The binder covered a mostly helical face of an acyl carrier protein from Actinomycetes, where exposed hydrophobic side chains lay among glutamates and arginines.

Target sequence: MLSGQGNAAVTEGKRDRVREIVLELAELDDGALDETSRFVEDCGIDSMTLVEIVAAVEREYALVFEEDQIRRMVNLAALREVFAEALARR

Starting minibinder, 91 residues: SDDDRRREKRRRVQRVFRAILRALRRNKDADDEDEIEEVIEEAGGIPKPNSREIVQAVKQFRRIANDTTDFPSLWRDVKELRKVLEEAIPD

Folding the sequences together gives this model.
Amino acid sequence: MLSGQGNAAVTEGKRDRVREIVLELAELDDGALDETSRFVEDCGIDSMTLVEIVAAVEREYALVFEEDQIRRMVNLAALREVFAEALARR
Amino acid sequence: SDDDRRREKRRRVQRVFRAILRALRRNKDADDEDEIEEVIEEAGGIPKPNSREIVQAVKQFRRIANDTTDFPSLWRDVKELRKVLEEAIPD
Repeated sequence: MLSGQGNAAVTEGKRDRVREIVLELAELDDGALDETSRFVEDCGIDSMTLVEIVAAVEREYALVFEEDQIRRMVNLAALREVFAEALARR
Repeated sequence: SDDDRRREKRRRVQRVFRAILRALRRNKDADDEDEIEEVIEEAGGIPKPNSREIVQAVKQFRRIANDTTDFPSLWRDVKELRKVLEEAIPD
């Protein structure tokens, strides 16, 4: 099995891309999005924008998120965790 | 071949689906049937005859989304929209 170095670098790039998708679609400045601020309550991102964000991630990476994963997507850290879980199952 | 047609239809459905979501984001207070039809035609490259069924599904989804602020509930409705698109978009 390959060491974690190669996989960590690829996963980090995808985590960065996920953050960029959120910033772009939510129209947030780079400094306005940290890992623990809640998308709706703290960042003011509406539910339709979240739908678009998640659909964009699903399309770009050919993923299918389950309902329990969707319920967990309350902030960037949780989105990244769910994203990593979906990638591993792909 | 039939496999090539199915693959192309899936790509078209996904393209139309994404375009509809972006249009709904931009036009969250408007129920503009002509704009939705234009988005479907441009994104899908399809003739108009099947777009009415899709437009009705989008209008229904928009009405639910305006009444619902809960993201997980909206996501459940997204699956239904995707299903309508798969049935209504021609090969």

Helix 4 of the binder set Phe71 and Trp75 against a patch around target Val51, Val54 and Ile70, while helix 1 offered Arg18 and Arg22 to target Glu52. All structures and outcomes here came from computational prediction, and none was confirmed by experiment. Each mutant was built on the best design so far, called the template, and compared with it. Every swap was in the binder.

## Mutant 1: Pro72Ile

The first swap was Pro72Ile, which left predicted binding about the same. Proline in helix 4 rested against target Ile70 and Arg71, and isoleucine met the same pair without finding a new partner. The template stayed as it was.

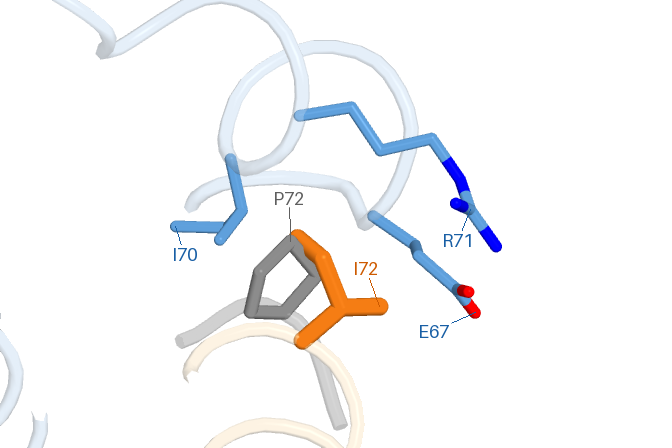
Pro72Ile, with the old side chain in gray, the new one in orange, and target Glu67, Ile70 and Arg71 in blue. Only one of the repeated predictions is pictured each time, with dashes for its possible hydrogen bonds; the text follows the consensus of the predictions, so the two can differ.

## Mutant 2: Arg25Phe

Arg25Phe on the target: a predicted wash. This helix 1 position traded a hydrogen bond to the backbone of target Leu25 for packing against target Met48. Among other shifts, binder Asp70 gained a salt bridge to target Arg71, while binder Arg76 lost one to target Glu67. Gains and losses may have cancelled, and arginine stayed.

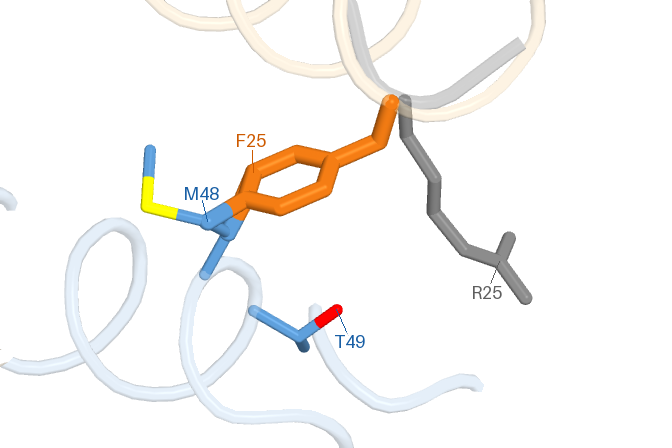
Arg25Phe near target Met48 and Thr49, with the old binder overlaid on the new pose.

## Mutant 3: Trp75Asn

The Trp75Asn variant showed poorer predicted binding and was dropped. From helix 4, tryptophan had spanned target Val51, Val54, Ala55, Glu58 and Ile70. The mutant could not be placed reliably, so its contacts were unknown, though a small polar amide would be expected to cover this patch poorly.

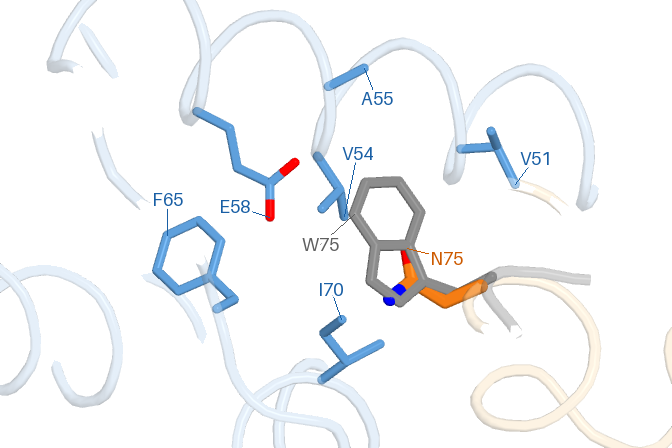
Trp75Asn with target Val51, Val54, Ala55, Glu58 and Ile70.

## Mutant 4: Pro72Gln

Next came Pro72Gln, which made no real difference to modelled binding. Glutamine kept proline's contact with target Arg71 but gave up target Ile70, and binder Phe17 picked up target Ala55. The position seemed to tolerate a polar side chain, but the swap was not kept.

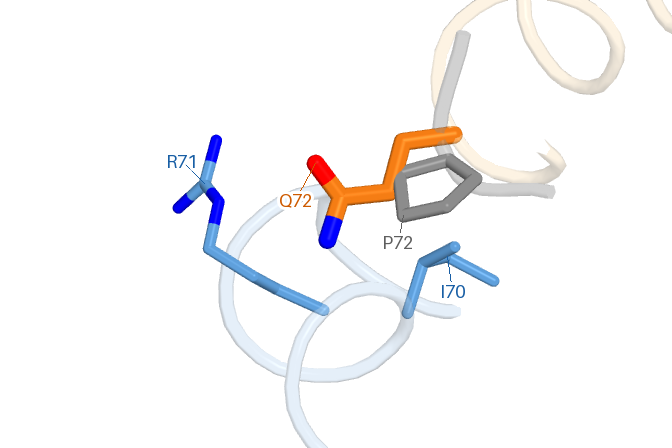
Pro72Gln beside target Ile70 and Arg71.

## Mutant 5: Trp75Met

Trp75Met on the target: a probable wash in the prediction, though with an uncertain pose. Methionine is hydrophobic and might replace some of tryptophan's packing around target Val51 and Val54 better than asparagine could, but no dependable contacts supported that idea. The template kept tryptophan.

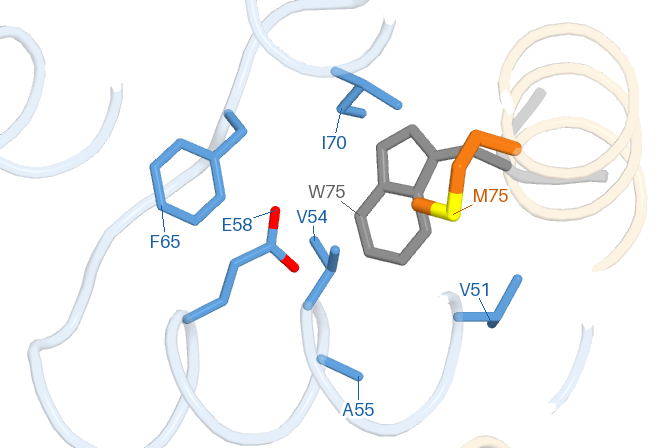
Trp75Met with target Val51, Val54, Ala55, Glu58 and Ile70.

## Mutant 6: Arg25Met

The Arg25Met variant showed essentially unchanged computed binding. Methionine lay against target Met48 and Thr49 instead of hydrogen bonding to the backbone of target Leu25. As with phenylalanine, packing seemed an even trade for the polar contact, and the template stood.

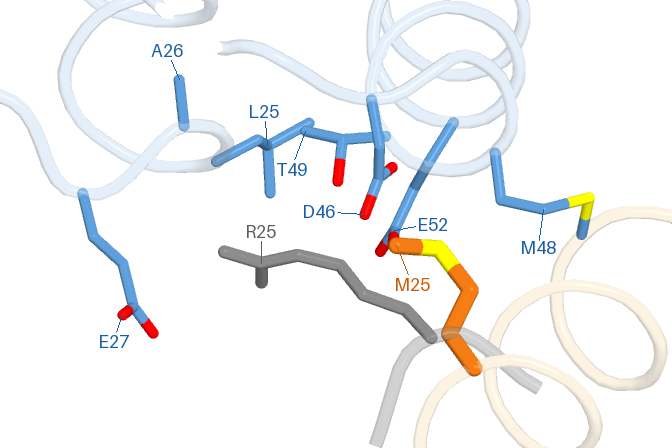
Arg25Met near target Leu25, Met48, Thr49 and Glu52.

## Mutant 7: Phe71Leu

Then came Phe71Leu, which helped predicted binding. In helix 4, phenylalanine had touched target Leu50, Val51, Val54, Ile70 and Met73, with a backbone hydrogen bond to target Ser47. Leucine kept only target Leu50, Val51 and Ile70. Binder Phe17 and Arg25 gained packing on target Ala55 and Thr49, respectively, while binder Thr69 lost its backbone bond to target Ser47. The contacts did not readily explain the gain, though a smaller side chain may have let helix 1 settle better. This mutant became the template.

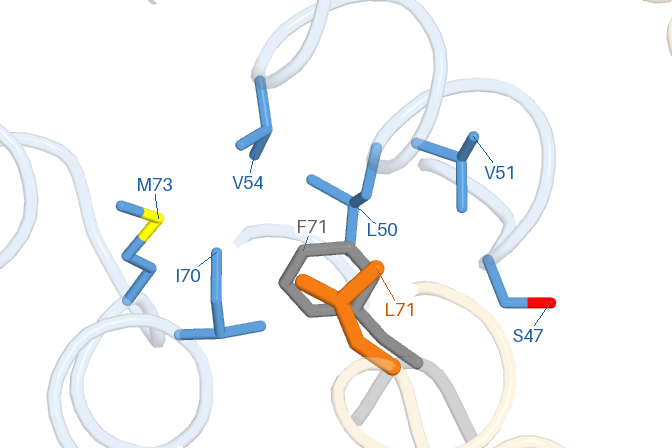
Phe71Leu among target Ser47, Leu50, Val51, Val54, Ile70 and Met73.

## Mutant 8: Pro72Gln

Pro72Gln on the target, now alongside binder Leu71: a predicted wash again. Glutamine left target Ile70, stayed against target Arg71 and hydrogen bonded to target Glu67. Any benefit may have been offset as binder Arg18 neared the like-charged target Arg59 and binder Arg25 lost packing on target Thr49. Proline stayed.

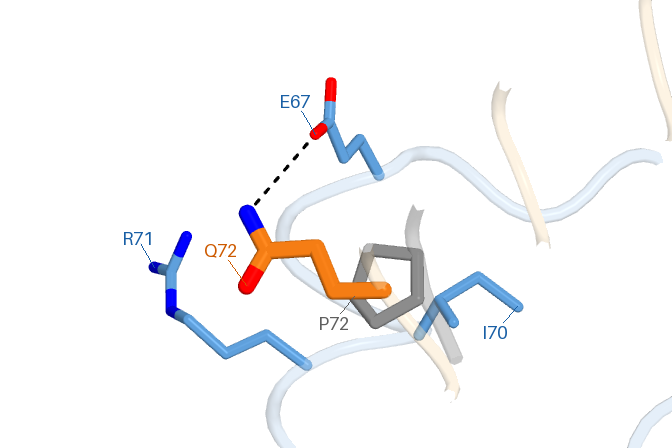
Pro72Gln beside target Glu67, Ile70 and Arg71.

## Mutant 9: Leu21Trp

The Leu21Trp variant showed poorer modelled binding and was set aside. Leucine in helix 1 had fitted against target Val51 and Glu52. With tryptophan no trustworthy pose emerged, so crowding by the large ring remained only a plausible cause.

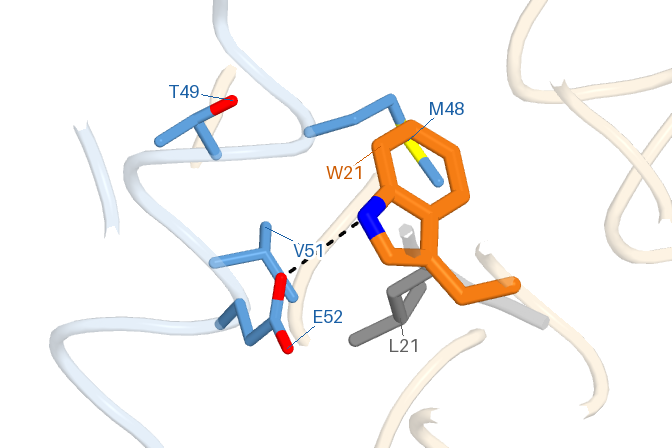
Leu21Trp with target Met48, Thr49, Val51 and Glu52.

## Mutant 10: Leu24Val

Leu24Val followed, and it did not appreciably change predicted binding. Both side chains reached target Met48 from helix 1, so the shorter one apparently sufficed. Binder Lys79 gained a salt bridge to target Glu58 as binder Arg25 lost one to target Glu52. The template kept leucine.

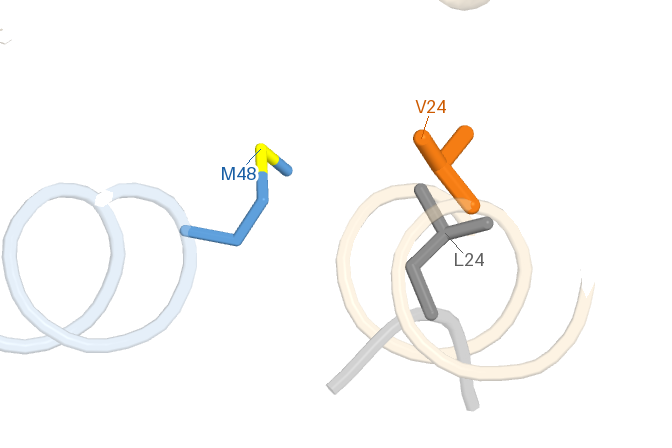
Leu24Val next to target Met48.

## Mutant 11: Arg11Asp

Arg11Asp on the target: a predicted improvement. Arginine in helix 1 had only grazed target Arg59, another positive residue, whereas aspartate formed a salt bridge with it. The complementary charge probably helped. Binder Ala65 also gained a backbone hydrogen bond to target Ser47, although binder Phe17 left target Ala55. Asp11 joined Leu71 in the template.

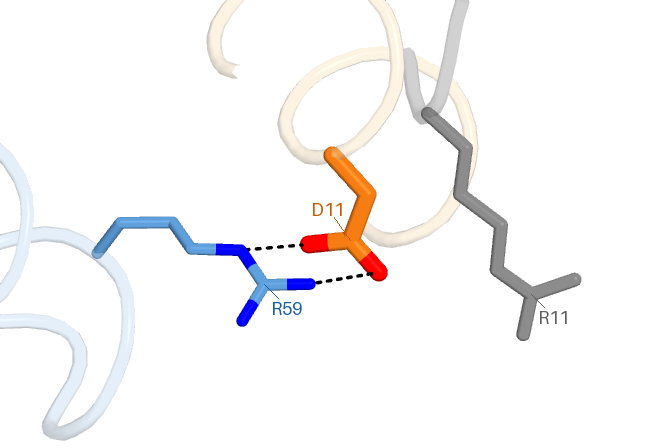
Arg11Asp next to target Arg59.

## Mutant 12: Arg18Gly + Trp75Met

The Arg18Gly + Trp75Met variant showed far poorer predicted binding, lacked a reliable pose and was discarded. The swaps removed both the arginine that paired with target Glu52 and the ring that covered the hydrophobic patch, and glycine can also loosen a helix. Trp75Met alone had been about neutral, but on an earlier template and with a doubtful pose, so neither swap could be singled out.

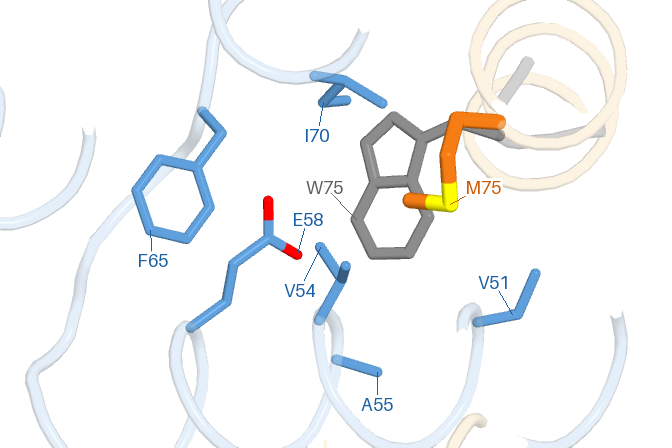
The Trp75Met swap with target Val51, Val54, Ala55, Glu58 and Ile70.

## Mutant 13: Pro72Ile + Leu74Ile

Next was Pro72Ile + Leu74Ile, a helix 4 pair that hurt computed binding. Ile72 kept proline's partners, target Glu67, Ile70 and Arg71, while Ile74 held target Val51 but lost target Ser47. The binder's Asp11 salt bridge and Ala65 backbone bond also disappeared. Two beta-branched residues may have strained the helix, but their effects were not separated, and neither was kept.

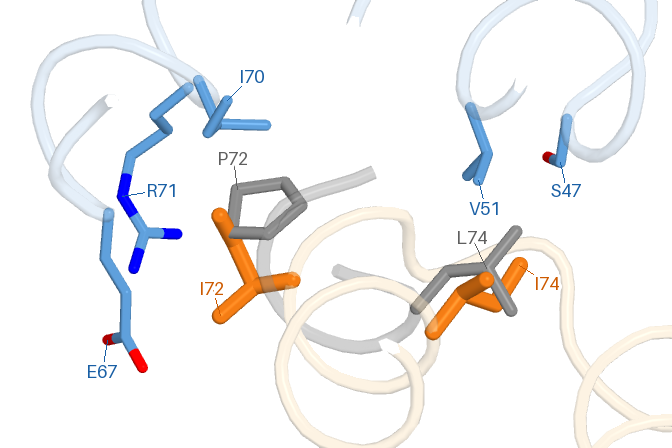
Pro72Ile + Leu74Ile with target Ser47, Val51, Glu67, Ile70 and Arg71.

## Mutant 14: Leu21Phe

Leu21Phe on the target: a predicted impairment. The ring kept leucine's contact with target Glu52 and added target Met48, but binder Phe17 came off target Val51 and binder Ala65 lost its bond to target Ser47. Together with the tryptophan result, this suggested too little room for an aromatic. Leucine stayed.

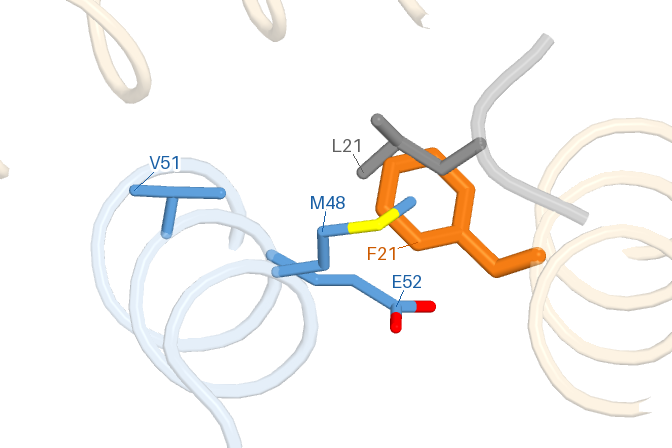
Leu21Phe with target Met48, Val51 and Glu52.

## Mutant 15: Asp11Asn

The Asp11Asn variant showed poorer modelled binding. Asparagine, similar in shape but neutral, lost the salt bridge to target Arg59 and found no stable partner. Binder Phe17 and Ala65 again let go of target Val51 and Ser47. The negative charge appeared to matter in this template, and aspartate stayed.

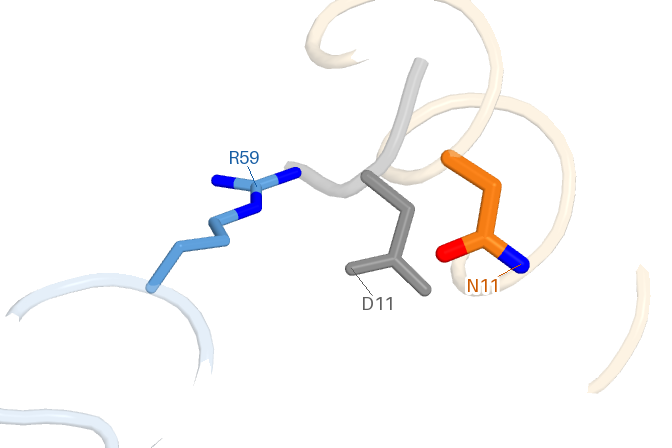
Asp11Asn near target Arg59.

## Mutant 16: Trp75Tyr

Then came Trp75Tyr, which hurt predicted binding badly. Tyrosine kept most of tryptophan's partners and hydrogen bonded to target Glu58, but no longer reached target Ala55. Elsewhere, binder Arg82 approached the like-charged target Arg59, and binder Phe17, Arg25 and Ala65 each lost an interaction. The smaller, more polar ring may have shifted the wider interface, although its own contacts hardly explained so large a drop. Tryptophan stayed.

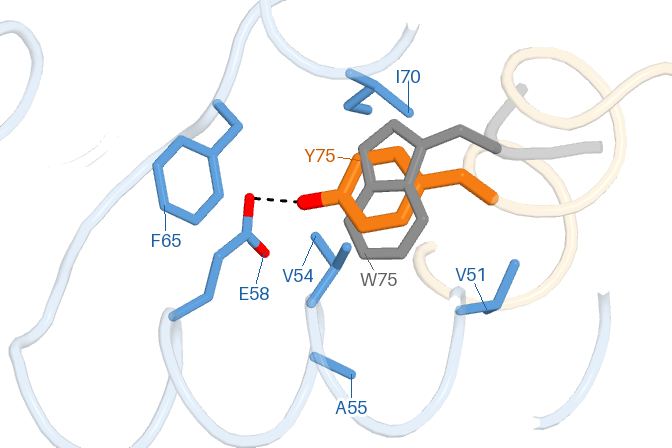
Trp75Tyr with target Val51, Val54, Ala55, Glu58 and Ile70.

## Mutant 17: Arg18Tyr

Arg18Tyr on the target: a large predicted improvement. This helix 1 position gave up its salt bridge to target Glu52, and the ring lay across target Ala55, Ala56 and Arg59. Binder Arg15, Phe17 and Leu21 gained packing too, while binder Gln14 and Pro72 lost some and the Asp11 salt bridge broke. The small alanines probably left a shallow surface that suited a flat ring, and removing a positive charge near target Arg59 may also have helped. Tyr18 entered the template.

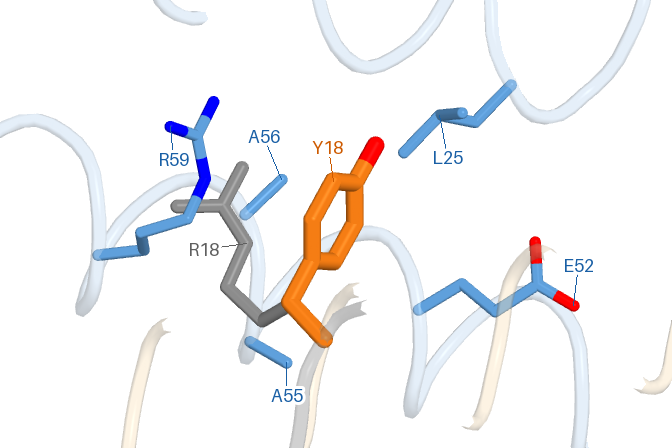
Arg18Tyr with target Glu52, Ala55, Ala56 and Arg59, the old binder overlaid on the new pose.

## Mutant 18: Pro72Ile

The Pro72Ile variant showed poorer predicted binding on this template. Proline had touched only target Arg71, and isoleucine added target Glu67 and Ile70, but binder Phe17 and Leu71 both lost target Val51. A once-neutral swap seemed now to buy peripheral contact at the expense of central packing. It was dropped.

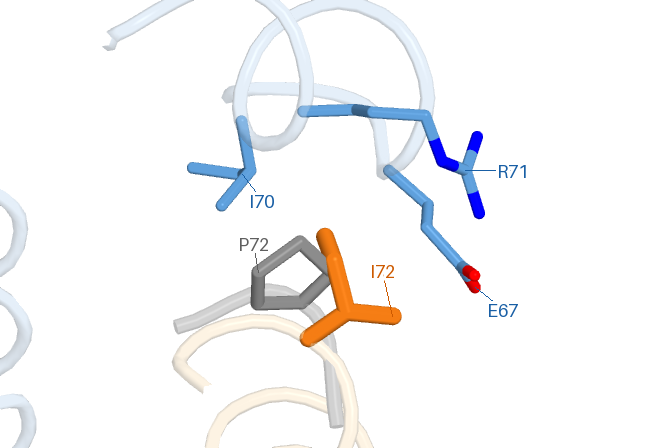
Pro72Ile beside target Glu67, Ile70 and Arg71.

## Mutant 19: Gln14Arg + Phe17Leu

Gln14Arg + Phe17Leu followed, both in helix 1, and the pair helped predicted binding. Arginine kept glutamine's hydrogen bond to the backbone of target Leu63 and added packing on target Arg59 and Ala62. Leucine made no lasting contact where phenylalanine had met target Val51 and Ala55. Binder Tyr18 and Arg22 gained packing on target Glu52 as binder Leu21 lost it, and binder Lys79 lost a salt bridge to target Glu67. The helix may have reseated favorably, but neither swap could be credited alone. Both were kept.

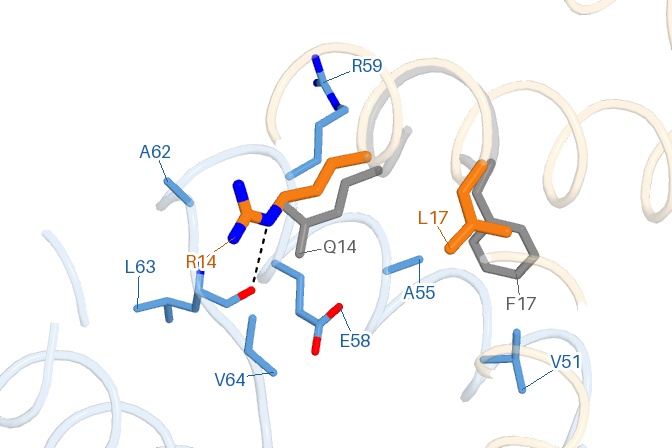
Gln14Arg + Phe17Leu with target Val51, Ala55, Arg59, Ala62 and Leu63.

## The resulting design

Mutant 19 was the best overall, carrying Arg11Asp + Gln14Arg + Phe17Leu + Arg18Tyr + Phe71Leu. Its predicted binding was far better than that of the starting design, and its interface was modelled with confidence.

Final sequence: SDDDRRREKRDRVRRVLYAILRALRRNKDADDEDEIEEVIEEAGGIPKPNSREIVQAVKQFRRIANDTTDLPSLWRDVKELRKVLEEAIPD

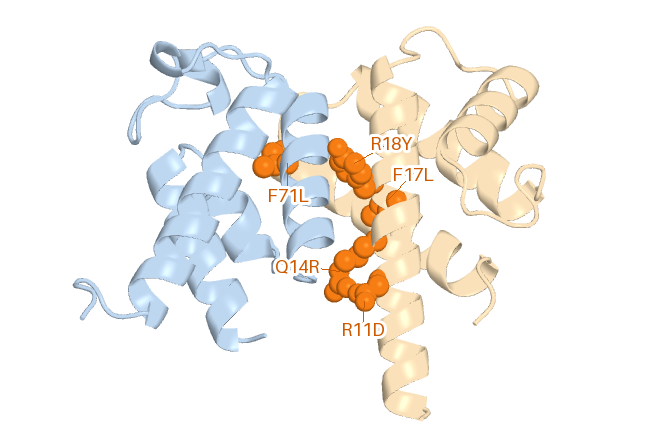
The final complex, with the target in pale blue, the binder in pale orange and side chains that differ from the start as orange spheres.

## What the target wanted

The predictions favored closely fitted hydrophobic cover around target Met48, Val51, Val54 and Ile70. Binder Leu71 and Trp75 carried this patch, supported by Leu21, Phe61, Leu74 and Val78. Leucine outdid phenylalanine at binder position 71, and nothing tried improved on tryptophan at 75.

Along helix 1, they favored tyrosine at 18 over target Ala55 and Ala56, and arginine at 14 together with leucine at 17. Aspartate at 11 beat arginine and asparagine near target Arg59, although its salt bridge was absent from the final model. Binder Arg25 ended with polar contacts to target Leu25, Thr49 and Glu52, yet positions 24 and 25 had tolerated hydrophobic swaps on earlier templates.

The predictions argued against aromatics at binder position 21, asparagine or tyrosine at 75, and the pairs Arg18Gly + Trp75Met and Pro72Ile + Leu74Ile. Proline was best left at 72. Extra contacts at one residue were a poor guide to predicted binding, which seemed to depend more on how well both helices sat on the target together.